Design review of a nanobody against an Agrococcus DUF2384 protein

Target, a DUF2384 domain-containing protein from Agrococcus (possibly one domain of it): MPQETAGSSQHVDPAPLSSAIGEFWPLAQTAVRLESSETELLKLVASGSVLSVVTADEQLLFPAFQFDERRVLPDLVPVLETLMPASDGWQVTQWLMTPSRQLGGRTPLETSRKGDAKFLRRLSSLAKDQAKTWARTTESR

Starting nanobody: QVQLQESGGGLVQPGGSLRLSCAASGTTRRIRYAGWYRQAPGKERELVASIIGSDTTVYAESVEGRFTISRDNVKNTLYLQMNSLKPEDTAMYYCRDLRTGSWGQGTQVTVSS

Structure prediction before any mutation:
């Protein structure tokens, strides 16, 4: 571990988030970063207004990519509220990270960060279609 | 695959009580992340109460103080005790396992004089 260190420090730019595409935060850490209580964050989990996953060993974790400063990305919230009732957090995470031709080759996550109004409307439509597909599959299983 | 079966709904007068049950089958894992949701005709499905992790409970403002969520780990069953029922509580009530995203088929609660 160079010290430099360093941290990883070597990765000058930019981004803590570059290392964090797979980064997941536990409940207490997430609540602190959002300047919220754990109870309030859990209300968002239950309503589907924040993306969370449950690991095989039953830990509740929050993908860090959804956050900007002290909040869930505003244009992502409606997408989550559409998708989470129809699926689980792992499947939603995978969907958010998958490029789409209807989004100009960008992922839904990228679109929710910087998409213009046209692409945000397409994103909403794609999310609704996906939720219908997932709800149909879940019902038949 | 987790299968969830709700029961305990019915017709009740305002001010009455009902206890809903949600039995989980198809798994040996305890239900640790679960909740009750409801959908009235013409409305979106909404959170009623959730139990997350060991003992953290979350309630919608409209039901706090009147409803109590609980869990029986031996029976792997989630409960919703509903007291002081109001006509506004009339809805189809659904149980959900938050880990898998699975929904039950629902049980109807009708509060009418």
């Amino acid at each position: 571990m160079p010290q430099e260190t360093a941290g990883s420090s070597q990765h000058v730019d930019p981004a803590p988030l570059s290392s964090a595409i797979g980064e997941f935060w536990p409940l207490a850490q997430t609540a602190v970063r959002l300047e919220s209580s754990e109870t309030e964050l859990l209300k968002l989990v239950a309503s589907g207004s924040v993306l969370s996953v449950v690991t095989a060993d039953e830990q509740l974790l929050f993908p860090a990519f959804q956050f900007d400063e002290r909040r869930v990305l505003p244009d992502l919230v409606p997408v989550l509220e559409t998708l989470m009732p129809a699926s689980d957090g792992w499947q939603v995470t995978q969907w958010l990270m998958t490029p789409s031709r209807q989004l100009g080759g960008r992922t839904p996550l990228e679109t929710s960060r910087k998409g213009d109004a046209k692409f945000l409307r397409r994103l909403s439509s794609l999310a609704k279609d996906q939720a219908k597909t997932w709800a149909r599959t879940t019902e038949s299983r | 695959q987790v299968q969830l079966q709700e029961s305990g709904g019915g017709l009740v007068q305002p001010g009455g009580s009902l206890r809903l049950s949600c039995a989980a089958s198809g798994t040996t894992r305890r239900i640790r992340y679960a909740g009750w949701y409801r959908q009235a005709p013409g409305k979106e499905r909404e959170l009623v109460a959730s139990i997350i992790g060991s003992d953290t409970t979350v309630y919608a403002e409209s039901v706090e103080g009147r409803f109590t969520i609980s869990r029986d780990n031996v029976k792997n069953t989630l409960y919703l005790q509903m007291n002081s029922l109001k006509p506004e509580d009339t809805a189809m009530y659904y149980c959900r396992d938050l880990r898998t995203g699975s929904w039950g088929q629902g049980t109807q609660v009708t509060v009418s004089s």

The site spanned a helical patch (target L42, K43, A46), a strand region (V54 to L60) and the backbone of M84 to S87. The binder met these mainly with CDR2, CDR1 and CDR3, respectively, assisted by framework Y37, L47 and W103. Numbering is sequential along each chain and follows no antibody scheme. All structures and binding effects here were predicted, and none was measured.

Mutant 1. T56->G removed a CDR2 side chain that lay against target L42. The edit was predicted to be helpful and became the running best. G56 only grazed L42, but binder D55 now touched target L27 and L42, while binder W103 stopped packing against target P85. Glycine may have let the loop settle closer.

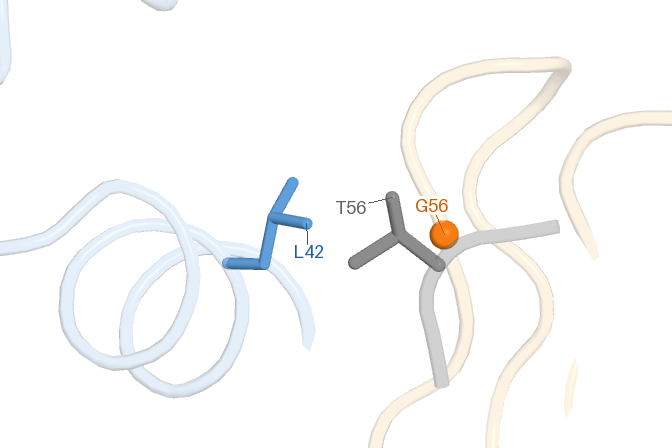
T56->G beside target L42, with the old side chain gray, the new one orange and target residues blue. The close-ups each come from a single predicted structure, whose polar contacts are dashed; the description keeps to bonds found in a majority of the models.

Mutant 2. G101->L enlarged a CDR3 residue that had just brushed target P85, S87 and D88. By the score it was far inferior to the running best. The binder docked differently, with L101 against target S52, V53, V54 and L60, suggesting that leucine did not fit the original arrangement.

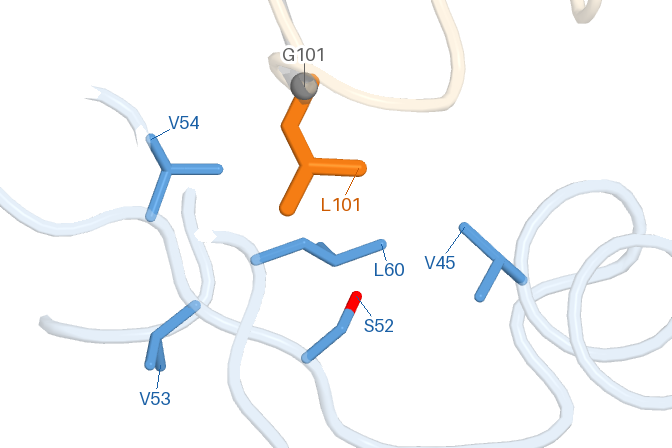
G101->L with target V45, S52, V53, V54 and L60, the old binder superimposed on the mutant's pose.

Mutant 3. S50->D put a charge in CDR2 where serine had lightly touched target A46. The prediction was of great harm, and no reliable binding mode emerged. A carboxylate beside this nonpolar residue would probably lose water without finding a partner.

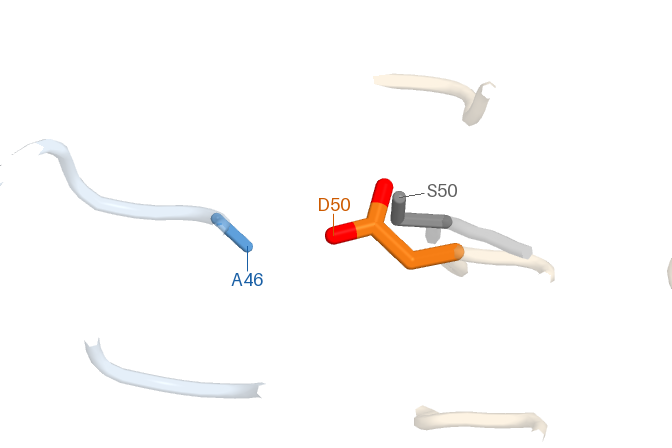
S50->D near target A46.

Mutant 4. R99->Y replaced a CDR3 arginine resting on target V54. This mutant scored as far inferior and could not be placed with confidence. A rigid, neutral ring may have been a poor substitute for a flexible cation near target E58.

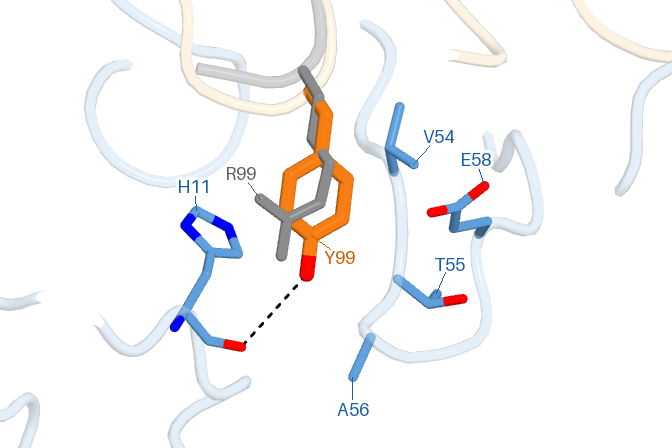
R99->Y with target H11, V54, T55, A56 and E58.

Mutant 5. G101->Y introduced a ring at the glycine skimming target P85, S87 and D88. It was predicted to be very harmful, leaving the docking uncertain. As with leucine, crowding or the loss of glycine's backbone freedom could have been responsible.

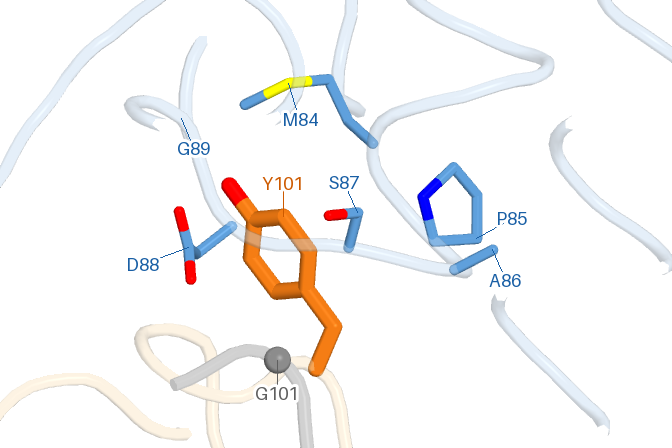
G101->Y beside target residues M84 to G89.

Mutant 6. R96->S shortened the CDR3 residue that hydrogen-bonded to the backbone of target M84, P85 and S87 and packed against P85. The result was far inferior by the score, with no dependable pose. Arginine can donate hydrogen bonds to several carbonyls at once, which serine presumably could not reach.

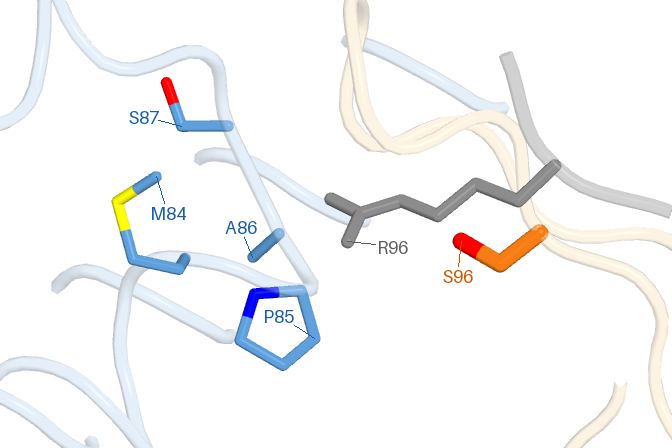
R96->S with target M84, P85, A86 and S87.

Mutant 7. I52->F made a CDR2 contact with target L42 aromatic. Predicted to be very helpful, it became the running best. F52 covered target V45 and A46 as well as L42, although binder D55 gave up its L42 contact. The broad ring probably buried more of the helix's nonpolar face.

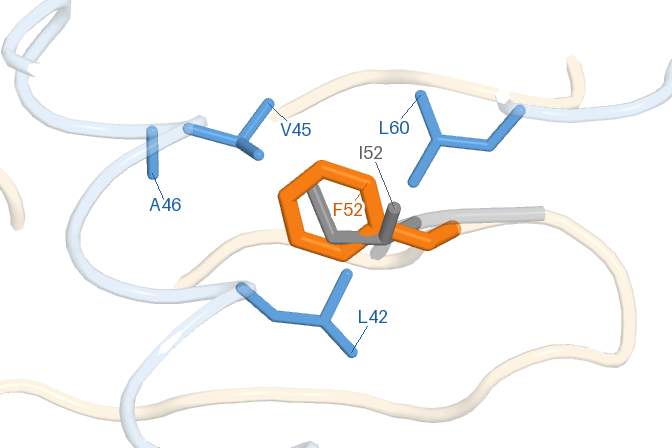
I52->F with target L42, V45, A46 and L60.

Mutant 8. F52->L exchanged the ring on target L42, V45 and A46 for a branched chain. The score put it far below the running best. L52 reached only L42, and binder D55 returned to that residue without making up the loss. Hydrophobic character alone appeared insufficient.

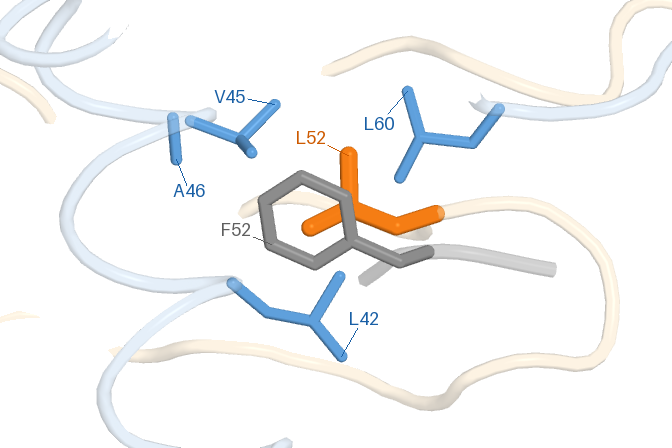
F52->L with target L42, V45, A46 and L60.

Mutant 9. Y33->D, S50->G, Y59->K and R99->H came together. In CDR1, Y33 had packed against target V54, E58 and L60 and hydrogen-bonded to the E58 backbone. S50 and Y59 had grazed target A46 and K43, respectively, and R99 had lain on V54. The set was predicted to be very harmful and gave no trustworthy complex. Trading the Y33 ring for an acid near E58 was a plausible cause, but no edit was isolated.

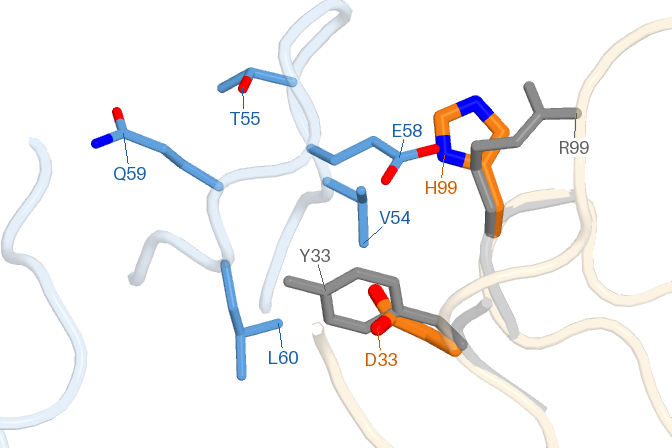
Y33->D and R99->H overlaid on the earlier pose, with target V54, T55, E58, Q59 and L60.

Mutant 10. R32->N, Y33->R, S50->R and D55->W altered CDR1 and CDR2. R32 had formed a salt bridge with target E58, Y33 had covered the strand, S50 had brushed target A46, and D55 had touched target L27. The combination was far inferior by the score, and its placement was unresolved. Lost strand contacts or added bulk in CDR2 could each have contributed.

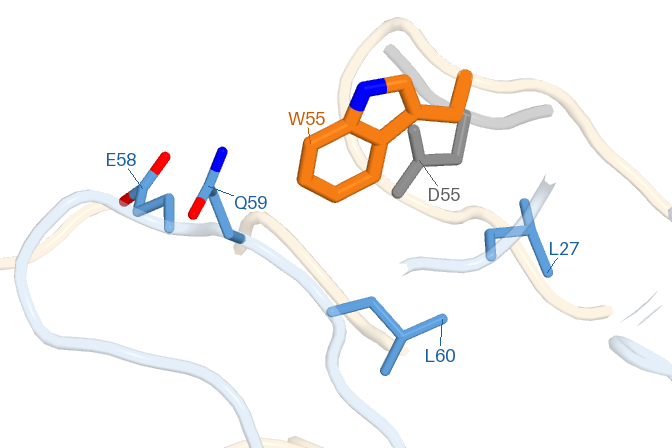
D55->W overlaid on the earlier pose, with target L27, E58, Q59 and L60.

Mutant 11. R32->K swapped cations at the CDR1 salt bridge to target E58. It was predicted to be harmless but no improvement, so the running best stayed. K32 packed against E58 and kept the bridge, suggesting that either base could serve.

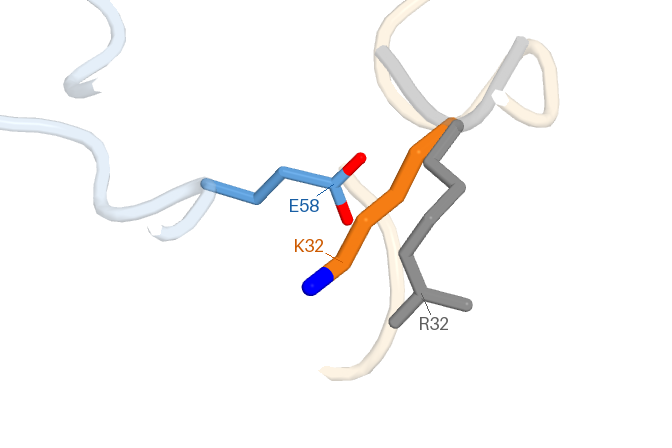
R32->K beside target E58.

Mutant 12. R29->Y, R32->K, S54->D and T100->S touched all three CDRs. R29 had hydrogen-bonded to the backbone of target A56 and, like R32, formed a salt bridge with target E58. S54 had made no lasting contact, and T100 had grazed target D88. The mutant was superior by the score, and all four edits entered the running best. Y29 only brushed E58, K32 packed against it without a bridge, and binder R99 now paired with its charge. D54 stayed off the target, and S100 still grazed D88. The new pairing may have helped, but the contacts did not clearly explain the gain, and no single edit could be credited.

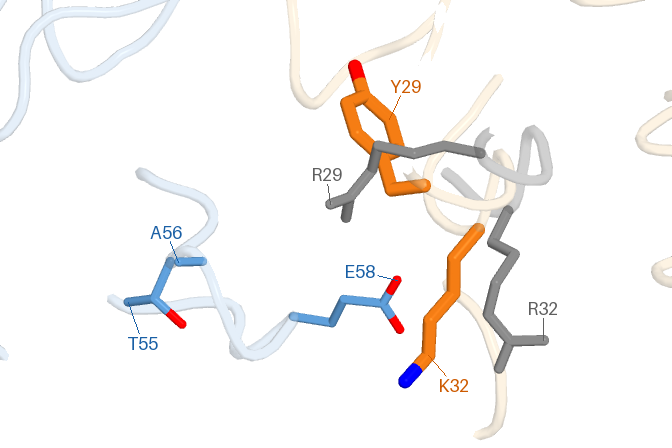
R29->Y and R32->K with target T55, A56 and E58.

Mutant 13. D55->S trimmed the CDR2 residue lying against target L27. The score was essentially unchanged, and the running best kept D55. Serine made only glancing contact with target L27 and L42, so the aspartate's packing and charge seemed to matter little.

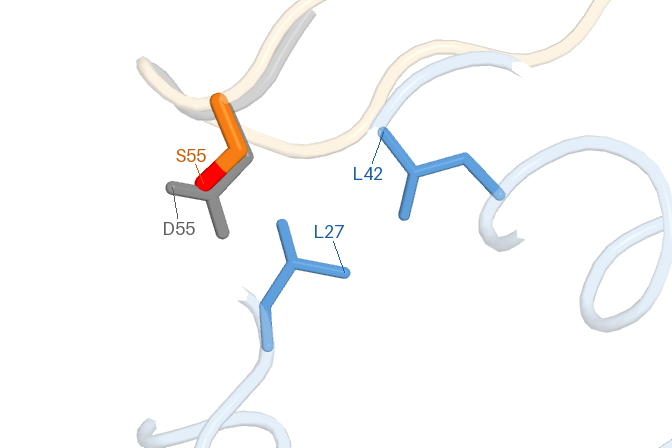
D55->S with target L27 and L42.

Mutant 14. G101->R placed a cation where glycine had skimmed target S87 and D88. Severe harm was predicted. R101 packed against both, and binder R99 gained packing and a backbone hydrogen bond at target A56. However, framework Y37 and W103 lost their hydrogen bonds to the backbone of target A46 and P85, respectively. The added bulk probably pushed the binder out of position.

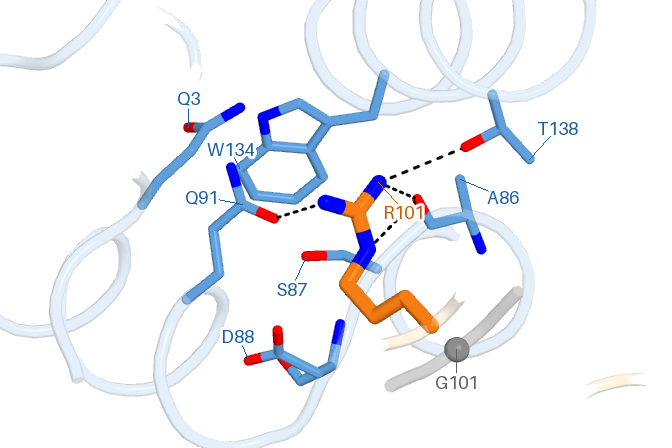
G101->R with target Q3, A86, S87, D88, Q91, W134 and T138.

Mutant 15. Y33->K, F52->L, R99->H and S100->N were combined. Y33 had engaged target V54, L60 and the E58 backbone, and F52 had covered L42, V45 and A46. R99 had contacted V54 and paired with E58, while S100 had brushed D88. The mutant proved far inferior by the score and lacked a credible pose. F52->L had been damaging alone, so the other edits' shares remained unknown.

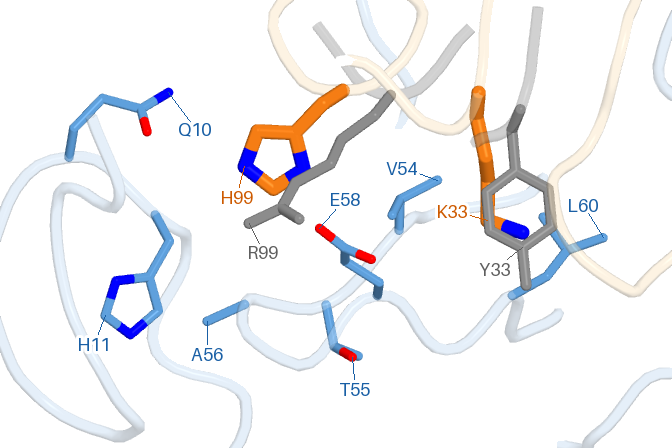
R99->H and Y33->K with target Q10, H11, V54, T55, A56, E58 and L60.

Mutant 16. F52->I restored the starting residue in place of the ring on target L42, V45 and A46. The reversal was predicted to be harmful and was not kept. I52 touched only L42, which binder D55 again contacted, supporting the idea that the ring's reach mattered.

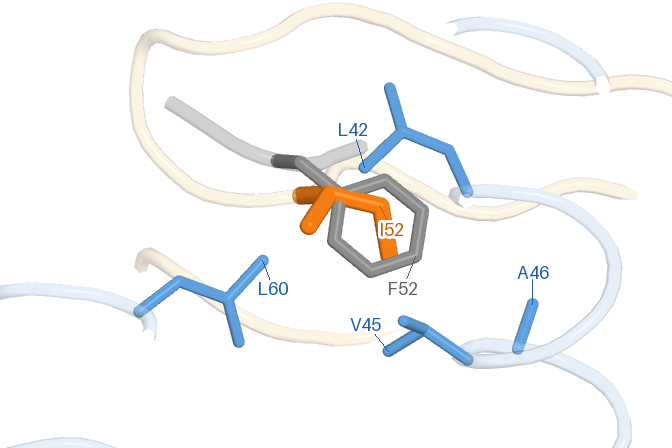
F52->I with target L42, V45, A46 and L60.

The overall best was mutant 12, carrying R29->Y, R32->K, I52->F, S54->D, T56->G and T100->S. It was far superior to the start by the score, with a confidently predicted interface in which framework Y94 and W103 also packed against target R141.

Final nanobody: QVQLQESGGGLVQPGGSLRLSCAASGTTYRIKYAGWYRQAPGKERELVASIFGDDGTVYAESVEGRFTISRDNVKNTLYLQMNSLKPEDTAMYYCRDLRSGSWGQGTQVTVSS

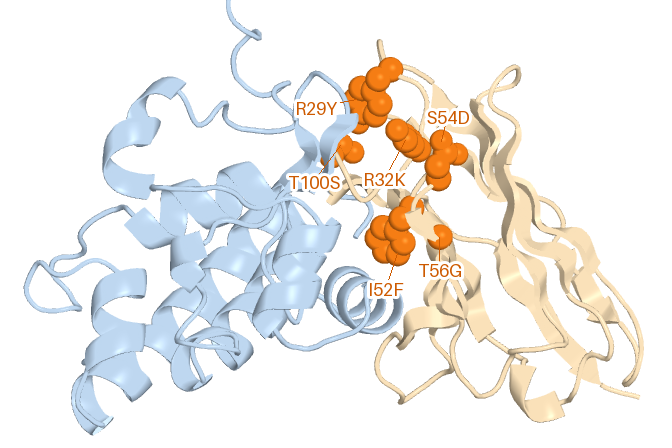
The final complex, with the target pale blue, the binder pale orange and side chains that differ from the start as orange spheres.

For this target, the predictions favored phenylalanine at binder position 52 over target L42, V45 and A46, with glycine at 56. They favored R96 against the target's M84, P85 and S87 backbone, and R99 beside V54 and E58. Binder Y33 also appeared worth keeping on the strand, though it was only changed alongside other residues. Framework Y37 and W103 supplied backbone hydrogen bonds but were never varied. Position 32 accepted arginine or lysine, and 55 accepted aspartate or serine. The predictions argued against leucine or isoleucine at 52, aspartate at 50, serine at 96, tyrosine at 99 and bulky replacements for G101, even those that added contacts.